# Antibody substitutions at a helical site on a CZB domain

One leucine, set on a helix of the target, touches both the heavy and light chains of the starting antibody Fv. An alanine-rich patch lies to one side of it and a run of charged residues to the other. The target is a CZB domain-containing protein from Oceanimonas. All structures and outcomes here are computed predictions, and real binding may differ.

Target sequence: MRQVIQRNAAVAFLEAVKLDHAVWKSDIYQRIEQQQFEQPVSTHTECRLGKWYYEGRGARLYSHLSSYRNLEGGHKRVHEQGALALTAFAAGEVEEGLACLQAMEAASLDVTRQLEALGGEAIDAA

Starting design: VH: EVQLVESGGGLVQPGGSLRLSCAASGYNFKYVPIHWVRQAPGKGLEWIGGIKPKNGETIFSPKFKGRFTISADTSKNTAYLQMNSLRAEDTAVYYCARAYLGYILSYWGQGTLVTVSS VL: DIQMTQSPSSLSASVGDRVTITCRASSSSRKIDVHWYQQKPGKAPKLLIYSDDWLLSGVPSRFSGSRSGTDFTLTISSLQPEDFATYYCQQSYEGVTFGQGTKVEIK

Folding the sequences together gives this model.
């Protein structure tokens, strides 16, 4: 009973993180469409996944897993390229902004793959 | 085409003051932070500080706080570095650079030379 | 205040050599980001790599960056004549701090 509850809670957290980043990316696109560039977006260390990764249960429980370690680069890129896209569009640099959005989406796909792999490894390790 | 052009450098006596300008063009100036970095002859890069042109918010290296101020005029697409109480060790090329993500200095001007000598 | 200790201060290498430049941060925070700049004589610095390992568009693929703990590395896999320059690392976690530079000379 306890292991099933812990496993389901871990899977639910990883799914919530995927949704958080979908919402975060949607905000990037909405800000570009509305030309609203004044407020910062969260960095990869400030979001729920980032806090879990650097300061929370992720660091304590899963830092030995390859999918956990592989997650950092792509996650950092999602946030950086999204923020760079906003900066580029704010500056009127549309081609650079579009390249940043493409890089953000590619990194987002990698993050999703690593979160799925982590879900499997975390369940097995528990 | 993005351009950053520094101006206002020259020869100044110790204790004097000088204002440098960084004229920006080819992008929407008010949304992109501008930083000042200097390089003494034959030496490395030294960060002075930066400004967000839209709201005037500044940040400084502790070394320069009090002697140097940074401002921006969004109507002229220009950032300024006001340097007071200049000393011989302030002799350097002064660069402006625009930054993405606050501190990634993605594009630099060509610099303006300030020489402090009696 | 985060200090960046860059090594070596200078090096000489031949065209085709693999060149490695290291910066060490005075803090072990994993939140430290390092950016790499190339400066040719008489010119302004030019950004090559940001956020440890992200190669700027238009920068040749022979340049790469990496990190291990507090050590940050710029690698040129096959040195070219146009790579003669001074290289600087820069942290941006708290303010801006540059390393002292590494001068790369072509034999």
């Amino acid at each position: 009973m306890r292991q099933v509850i812990q496993r389901n809670a871990a899977v639910a957290f990883l799914e919530a993180v995927k949704l958080d980043h979908a919402v975060w990316k949607s905000d990037i696109y909405q800000r570009i469409e509305q030309q609203q560039f004044e407020q910062p977006v969260s960095t990869h260390t400030e979001c729920r996944l980032g806090k879990w990764y650097y300061e929370g249960r992720g660091a304590r429980l899963y830092s030995h897993l390859s999918s956990y370690r592989n997650l950092e680069g792509g996650h950092k890129r999602v946030h950086e390229q999204g923020a760079l896209a906003l900066t580029a569009f704010a500056a009127g640099e549309v081609e650079e902004g579009l390249a940043c959005l493409q890089a953000m989406e590619a990194a987002s796909l990698d993050v999703t793959r690593q979160l799925e792999a982590l879900g499997g490894e975390a369940i097995d390790a528990a | 085409e993005v351009q950053l052009v520094e101006s206002g450098g020259g020869l100044v006596q110790p204790g004097g003051s000088l204002r440098l300008s960084c004229a920006a063009s080819g992008y929407n100036f008010k949304y992109v932070p501008i930083h000042w970095v200097r390089q003494a002859p034959g030496k490395g890069l030294e960060w002075i500080g930066g400004i967000k042109p839209k709201n005037g918010e500044t940040i400084f290296s502790p070394k320069f706080k009090g002697r140097f101020t940074i401002s921006a005029d969004t109507s002229k697409n220009t950032a300024y570095l006001q340097m007071n109480s200049l000393r011989a060790e302030d002799t350097a090329v002064y660069y402006c650079a625009r930054a993405y993500l606050g501190y990634i200095l993605s594009y630099w001007g060509q610099g303006t030379l300030v020489t402090v000598s009696s | 205040d985060i200090q960046m200790t860059q090594s070596p201060s200078s090096l000489s290498a031949s065209v085709g050599d693999r060149v490695t430049i290291t910066c060490r941060a005075s803090s072990s925070s994993r939140k430290i980001d390092v950016h790499w700049y190339q400066q040719k004589p008489g010119k302004a610095p030019k950004l090559l790599i940001y956020s440890d390992d992200w190669l700027l568009s238009g920068v040749p693929s022979r340049f790469s960056g990496s990190r291990s703990g507090t050590d940050f590395t710029l690698t040129i896999s096959s040195l070219q004549p146009e790579d003669f320059a001074t290289y600087y690392c820069q942290q941006s976690y708290e303010g801006v701090t540059f390393g002292q530079g590494t001068k790369v000379e072509i034999k």

Numbering runs sequentially along each chain, and binder residues are labelled heavy or light. The leucine is target L84. The heavy chain also meets target A90, A91 and E93, while the light chain faces target K76, R77 and E80.

## Heavy N28→I and Y100→L

Predicted affinity following heavy N28→I and Y100→L turns out higher. In CDR-H1, isoleucine gives up a hydrogen bond to the target A90 backbone, keeps the backbone bond to A91 and adds packing against G92. In CDR-H3, leucine stays on target L84 but loses tyrosine's contacts with T87 and E93. Nonpolar packing may suit this patch, though neither substitution can be credited separately. Both carry forward.

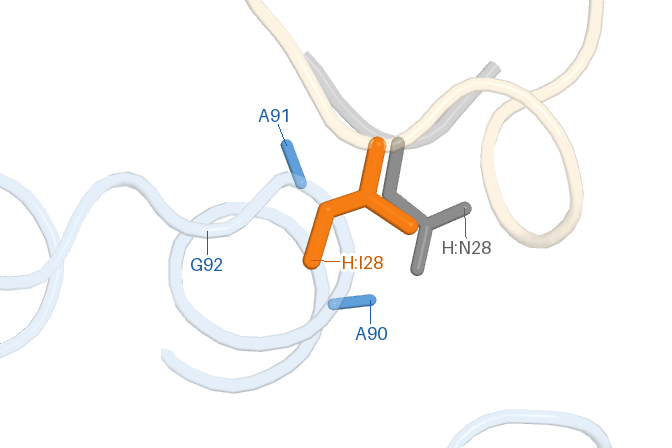
Heavy N28→I, with the old side chain gray, the new one orange, and target A90, A91 and G92 blue. Throughout, dashed lines are the polar contacts of just the one model drawn; some don't hold up in repeat predictions, and the text doesn't count them.

## Heavy K52→Y, light K31→L and W54→E

The variant with heavy K52→Y, light K31→L and light W54→E is predicted to bind much worse than the best design so far. Heavy Y52 gains packing against target E38, while light L31 trades a salt bridge with target E55 for contact with Y54. Light E54 pairs with target R77 but also approaches E80, so repulsion may contribute. None is kept.

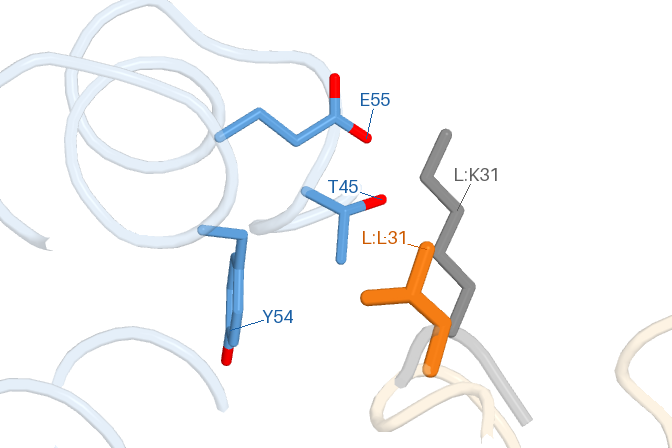
Light K31→L beside target T45, Y54 and E55.

## Heavy Y31→Q and light S51→Q

The binder receives heavy Y31→Q and light S51→Q, and the computed outcome is a steep decline. Beforehand, the tyrosine lies against target F37, E38 and A90, and the serine hydrogen-bonds to target E80. The variant cannot be placed reliably on the target, so its contacts are unknown. Both substitutions are dropped.

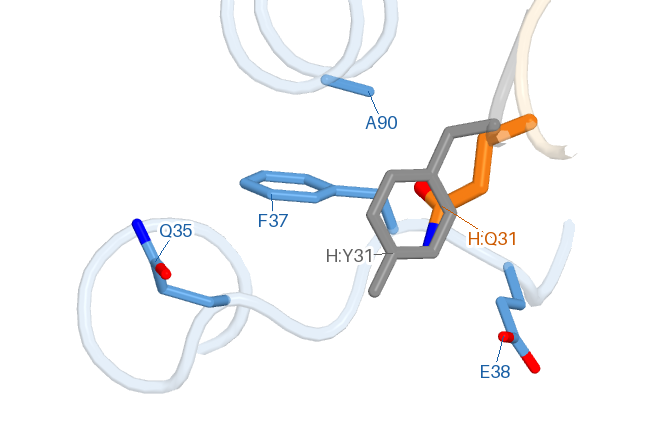
Heavy Y31→Q with target Q35, F37, E38 and A90.

## Heavy Y31→D

Modelled affinity after heavy Y31→D is lower. Aspartate in this CDR-H1 position still touches target F37 but loses E38 and A90. It is probably too short to span the patch, and its charge may sit poorly near E38. Tyrosine stays.

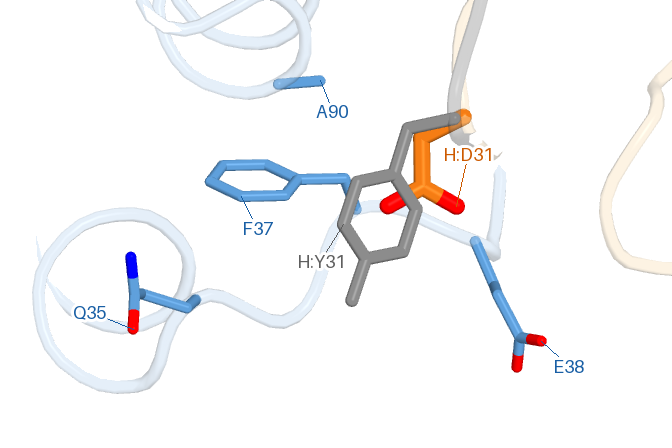
Heavy Y31→D with target Q35, F37, E38 and A90.

## Heavy A99→T and light S51→Q

The heavy A99→T, light S51→Q variant is expected to bind worse. Heavy A99 only grazes target T87, and threonine finds no lasting contact. In CDR-L2, glutamine rests against target E80 without serine's hydrogen bond, and neighbouring light Y50 loses its contacts with target E80 and Q81. These losses may outweigh a new backbone hydrogen bond between heavy L100 and target T87. The pair is set aside.

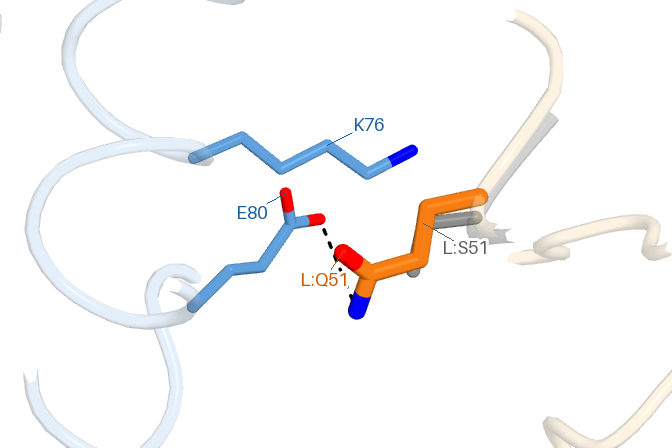
Light S51→Q near target K76 and E80.

## Heavy R98→T

Heavy R98→T is introduced, and the predicted result is a large decline in binding. This CDR-H3 arginine forms a salt bridge with target E93, which a short, neutral threonine cannot reproduce. No dependable arrangement of the complex emerges. The charge pair is a plausible anchor, although arginine might also support the loop's shape, and it stays.

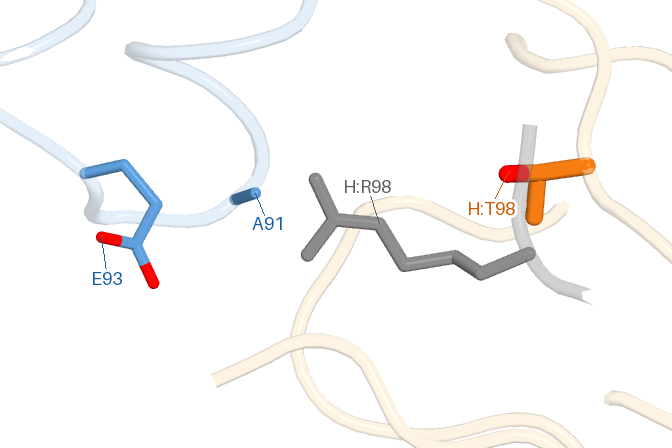
Heavy R98→T near target A91 and E93.

## Heavy L100→I and L101→V, light S51→G

Computed affinity following heavy L100→I, heavy L101→V and light S51→G comes out lower. The CDR-H3 pair still covers target A83 and L84, and heavy I100 adds a backbone hydrogen bond to target T87. Glycine loses the bond to target E80 and makes a backbone bond to K76. The missing hydroxyl is one possible cause, but the branched replacements may also fit less well. All are dropped.

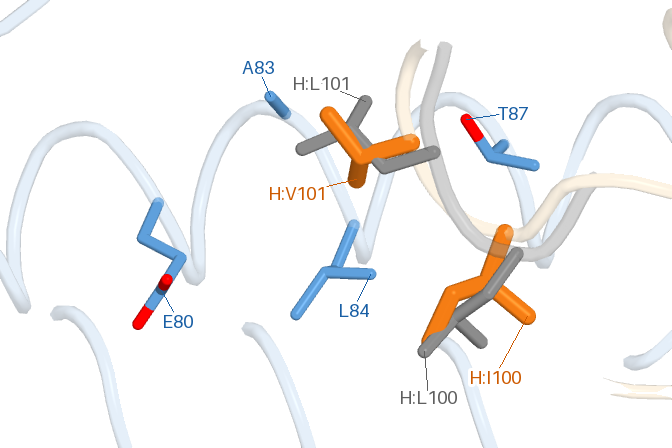
Heavy L100→I and L101→V with target E80, A83, L84 and T87.

## Light W54→Q

The light W54→Q variant is predicted to bind better. Both side chains lie against target R77 from CDR-L2, so the contacts do not explain the gain. A neutral, polar residue may simply suit these charged surroundings better than a bulky ring. Glutamine carries forward.

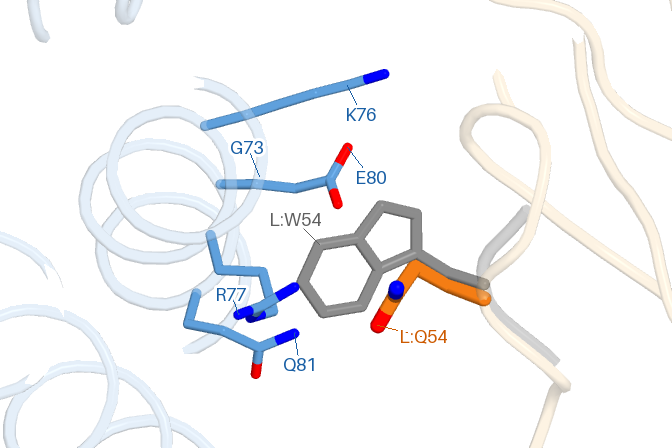
Light W54→Q among target K76, R77, E80 and Q81.

## Light K31→H

With light K31→H made in CDR-L1, the expected outcome for binding is essentially no change. Histidine keeps the contact with target T45 and adds Y54, but the salt bridge to E55 goes, as does that between light D52 and target K76. New packing may offset the lost charge pairing. The best design so far keeps lysine.

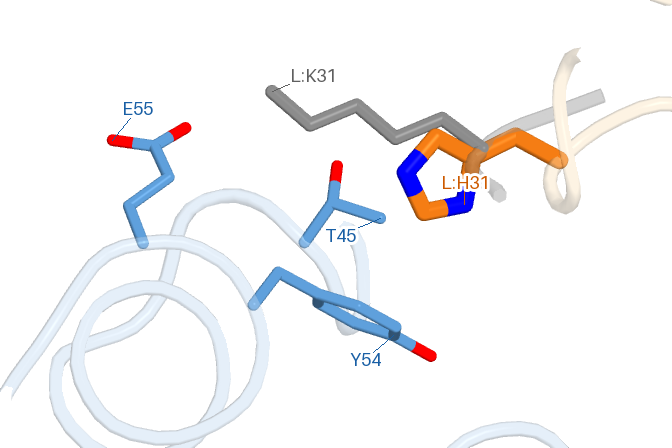
Light K31→H beside target T45, Y54 and E55.

## Heavy G102→D

Predicted affinity after heavy G102→D is about the same. Neither residue makes a persistent contact with the target from this CDR-H3 position, which probably explains the tolerance. The best design so far is unchanged.

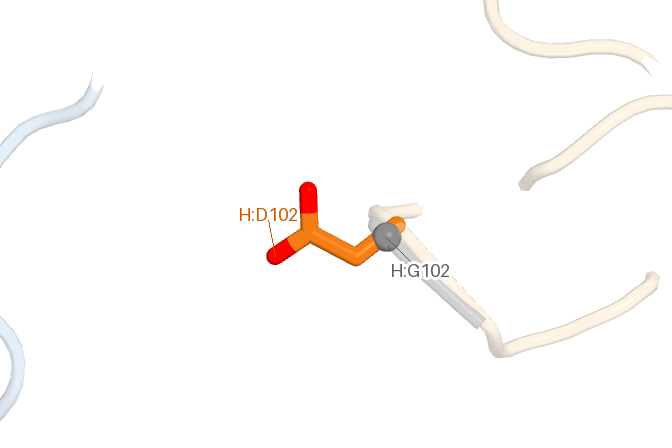
Heavy G102→D, with no target residue close enough to draw.

## Heavy Y31→R

The heavy Y31→R variant is modelled to bind about as well. Arginine retains packing against target F37 and A90, loses E38 and hydrogen-bonds to Q35. Set beside the aspartate result, this suggests that reach across the patch matters more than an aromatic ring. Tyrosine is retained.

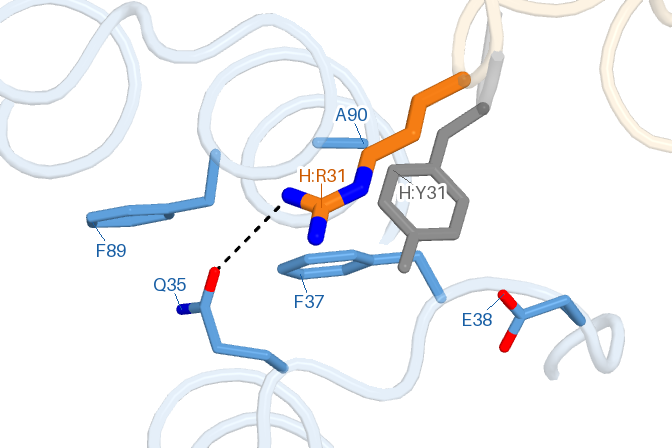
Heavy Y31→R with target Q35, F37, E38 and A90.

## Heavy G102→D, light R30→Y and K31→H

The binder takes heavy G102→D, light R30→Y and light K31→H, and the predicted outcome is an improvement. In CDR-L1, tyrosine gives up arginine's salt bridge to target E72, keeps Y54, adds packing against T45 and E55, and hydrogen-bonds to E55. Histidine loses lysine's bridge to E55 but hydrogen-bonds to T45. Heavy D102 stays clear of the target, and light Y50 loses its bond to target Q81.

The histidine and aspartate each made little difference alone, which points to the tyrosine, perhaps in cooperation with them. All three carry forward.

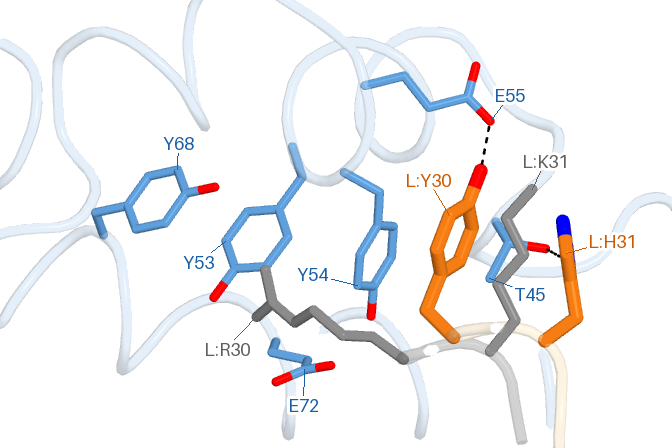
Light R30→Y and K31→H with target T45, Y54, E55 and E72.

## Heavy V32→R

Modelled affinity following heavy V32→R turns out lower. Arginine keeps valine's contact with target A91 and adds a hydrogen bond to T87 and salt bridges to E93 and E96. Its CDR-H1 neighbours shift, however: heavy Y31 leaves target F37 and E38 for A91, and heavy Y27 moves from target A91 to E93. The disturbed packing may cost more than the new bonds return. Valine stays.

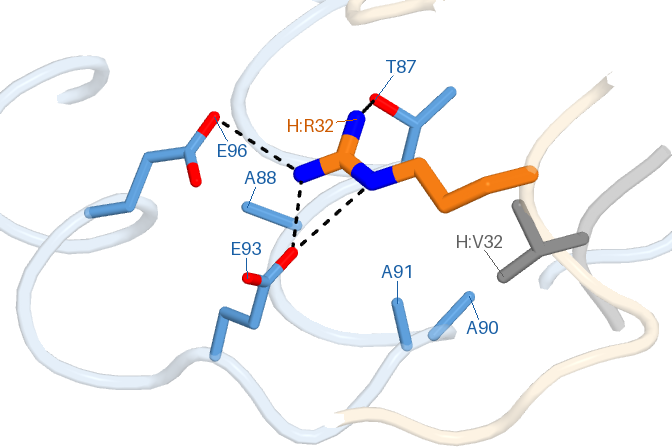
Heavy V32→R among target T87, A91, E93 and E96.

## Heavy I28→T and L100→I, light S92→D

The variant with heavy I28→T, heavy L100→I and light S92→D is expected to bind worse. Threonine holds the backbone bond to target A91 but loses G92, while isoleucine touches target T87 as well as L84. Light position 92, in CDR-L3, has no stable contact either way. These small differences identify no clear cause, and none of the substitutions is kept.

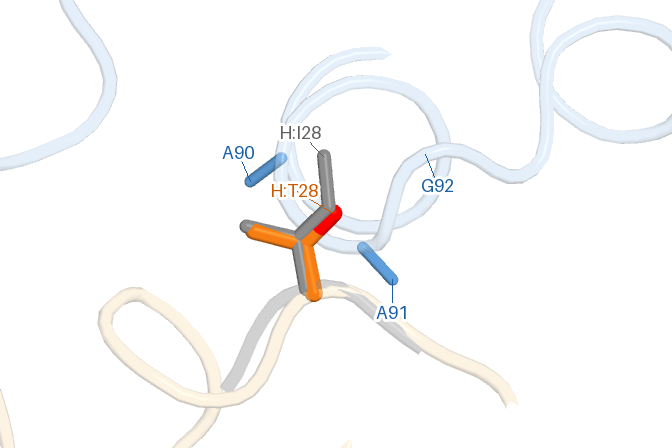
Heavy I28→T beside target A90, A91 and G92.

## Heavy I28→A

Heavy I28→A is made, and computed binding is roughly unchanged. Alanine loses target G92, and heavy K54 loses its packing against target E38, but the backbone bond and packing at target A91 survive. A large side chain therefore seems unnecessary here. Isoleucine remains.

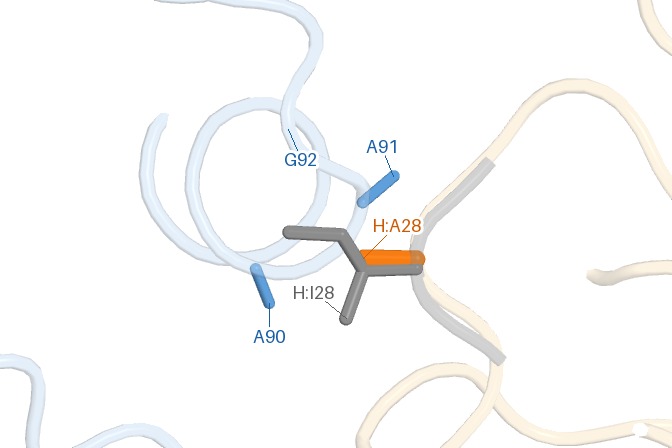
Heavy I28→A beside target A90, A91 and G92.

## Light S51→Y

Predicted affinity after light S51→Y is far lower, and the complex has no trustworthy geometry. A large ring probably cannot fit where serine hydrogen-bonds to target E80. The glutamine and glycine variants also fit a preference for serine, although they carry other substitutions. Serine stays.

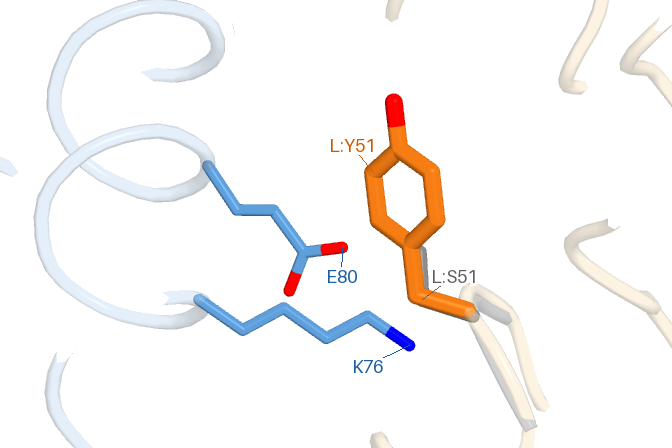
Light S51→Y laid onto the earlier design's pose, near target K76 and E80.

## Heavy N55→D and L101→F, light Y30→F

The variant with heavy N55→D, heavy L101→F and light Y30→F is predicted to bind much worse. Its placement is too uncertain to show contacts, but the old ones suggest possible causes. Aspartate in CDR-H2 may repel target E38, heavy F101 may crowd target A83 and L84, and light F30 lacks the hydroxyl to bond with target E55. None is adopted.

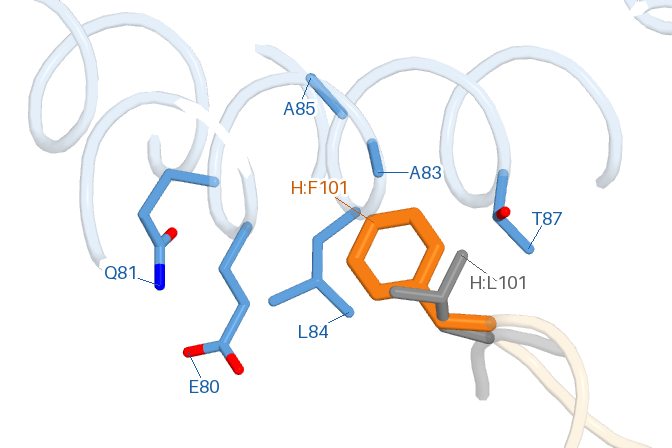
Heavy L101→F laid onto the earlier design's pose, with target E80, A83, L84 and T87.

## The final design

The best design overall carries heavy N28→I, Y100→L and G102→D with light R30→Y, K31→H and W54→Q. It is predicted to bind far better than the starting design, and its interface is modelled with confidence.

Final sequence: VH: EVQLVESGGGLVQPGGSLRLSCAASGYIFKYVPIHWVRQAPGKGLEWIGGIKPKNGETIFSPKFKGRFTISADTSKNTAYLQMNSLRAEDTAVYYCARALLDYILSYWGQGTLVTVSS VL: DIQMTQSPSSLSASVGDRVTITCRASSSSYHIDVHWYQQKPGKAPKLLIYSDDQLLSGVPSRFSGSRSGTDFTLTISSLQPEDFATYYCQQSYEGVTFGQGTKVEIK

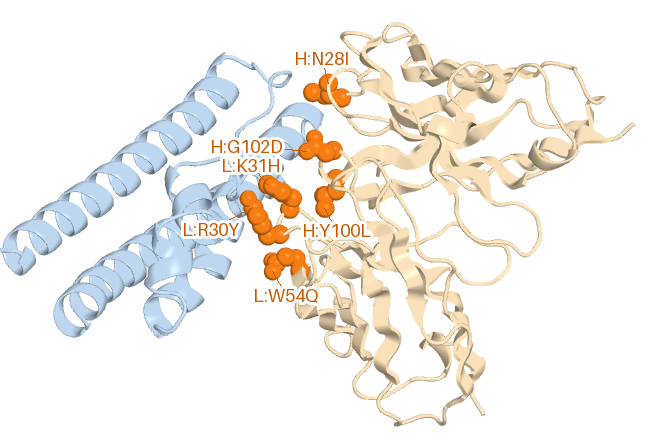
The final complex, with the target pale blue, the binder pale orange and side chains that differ from the start as orange spheres.

## What this target wants from a binder

On the heavy chain, the predictions favor leucines at 100 and 101 over target A83 and L84, and arginine at 98 opposite target E93. Heavy position 31 suits tyrosine or arginine, long enough to touch target F37 and A90. Heavy position 28 bonds to target A91 through its backbone and accepts isoleucine or alanine.

On the light chain, they favor a small hydrogen-bonding serine at 51 against target E80 and glutamine over tryptophan at 54 beside target R77. Light Y30 and H31 together suit target T45, Y54 and E55. Light D33 and D52 pair with target K76, though neither is varied.

The predictions argue against removing heavy R98, placing aspartate at heavy 31, or adding bulk at light 51. They also disfavor arginine at heavy 32, where new salt bridges come with displaced neighbours.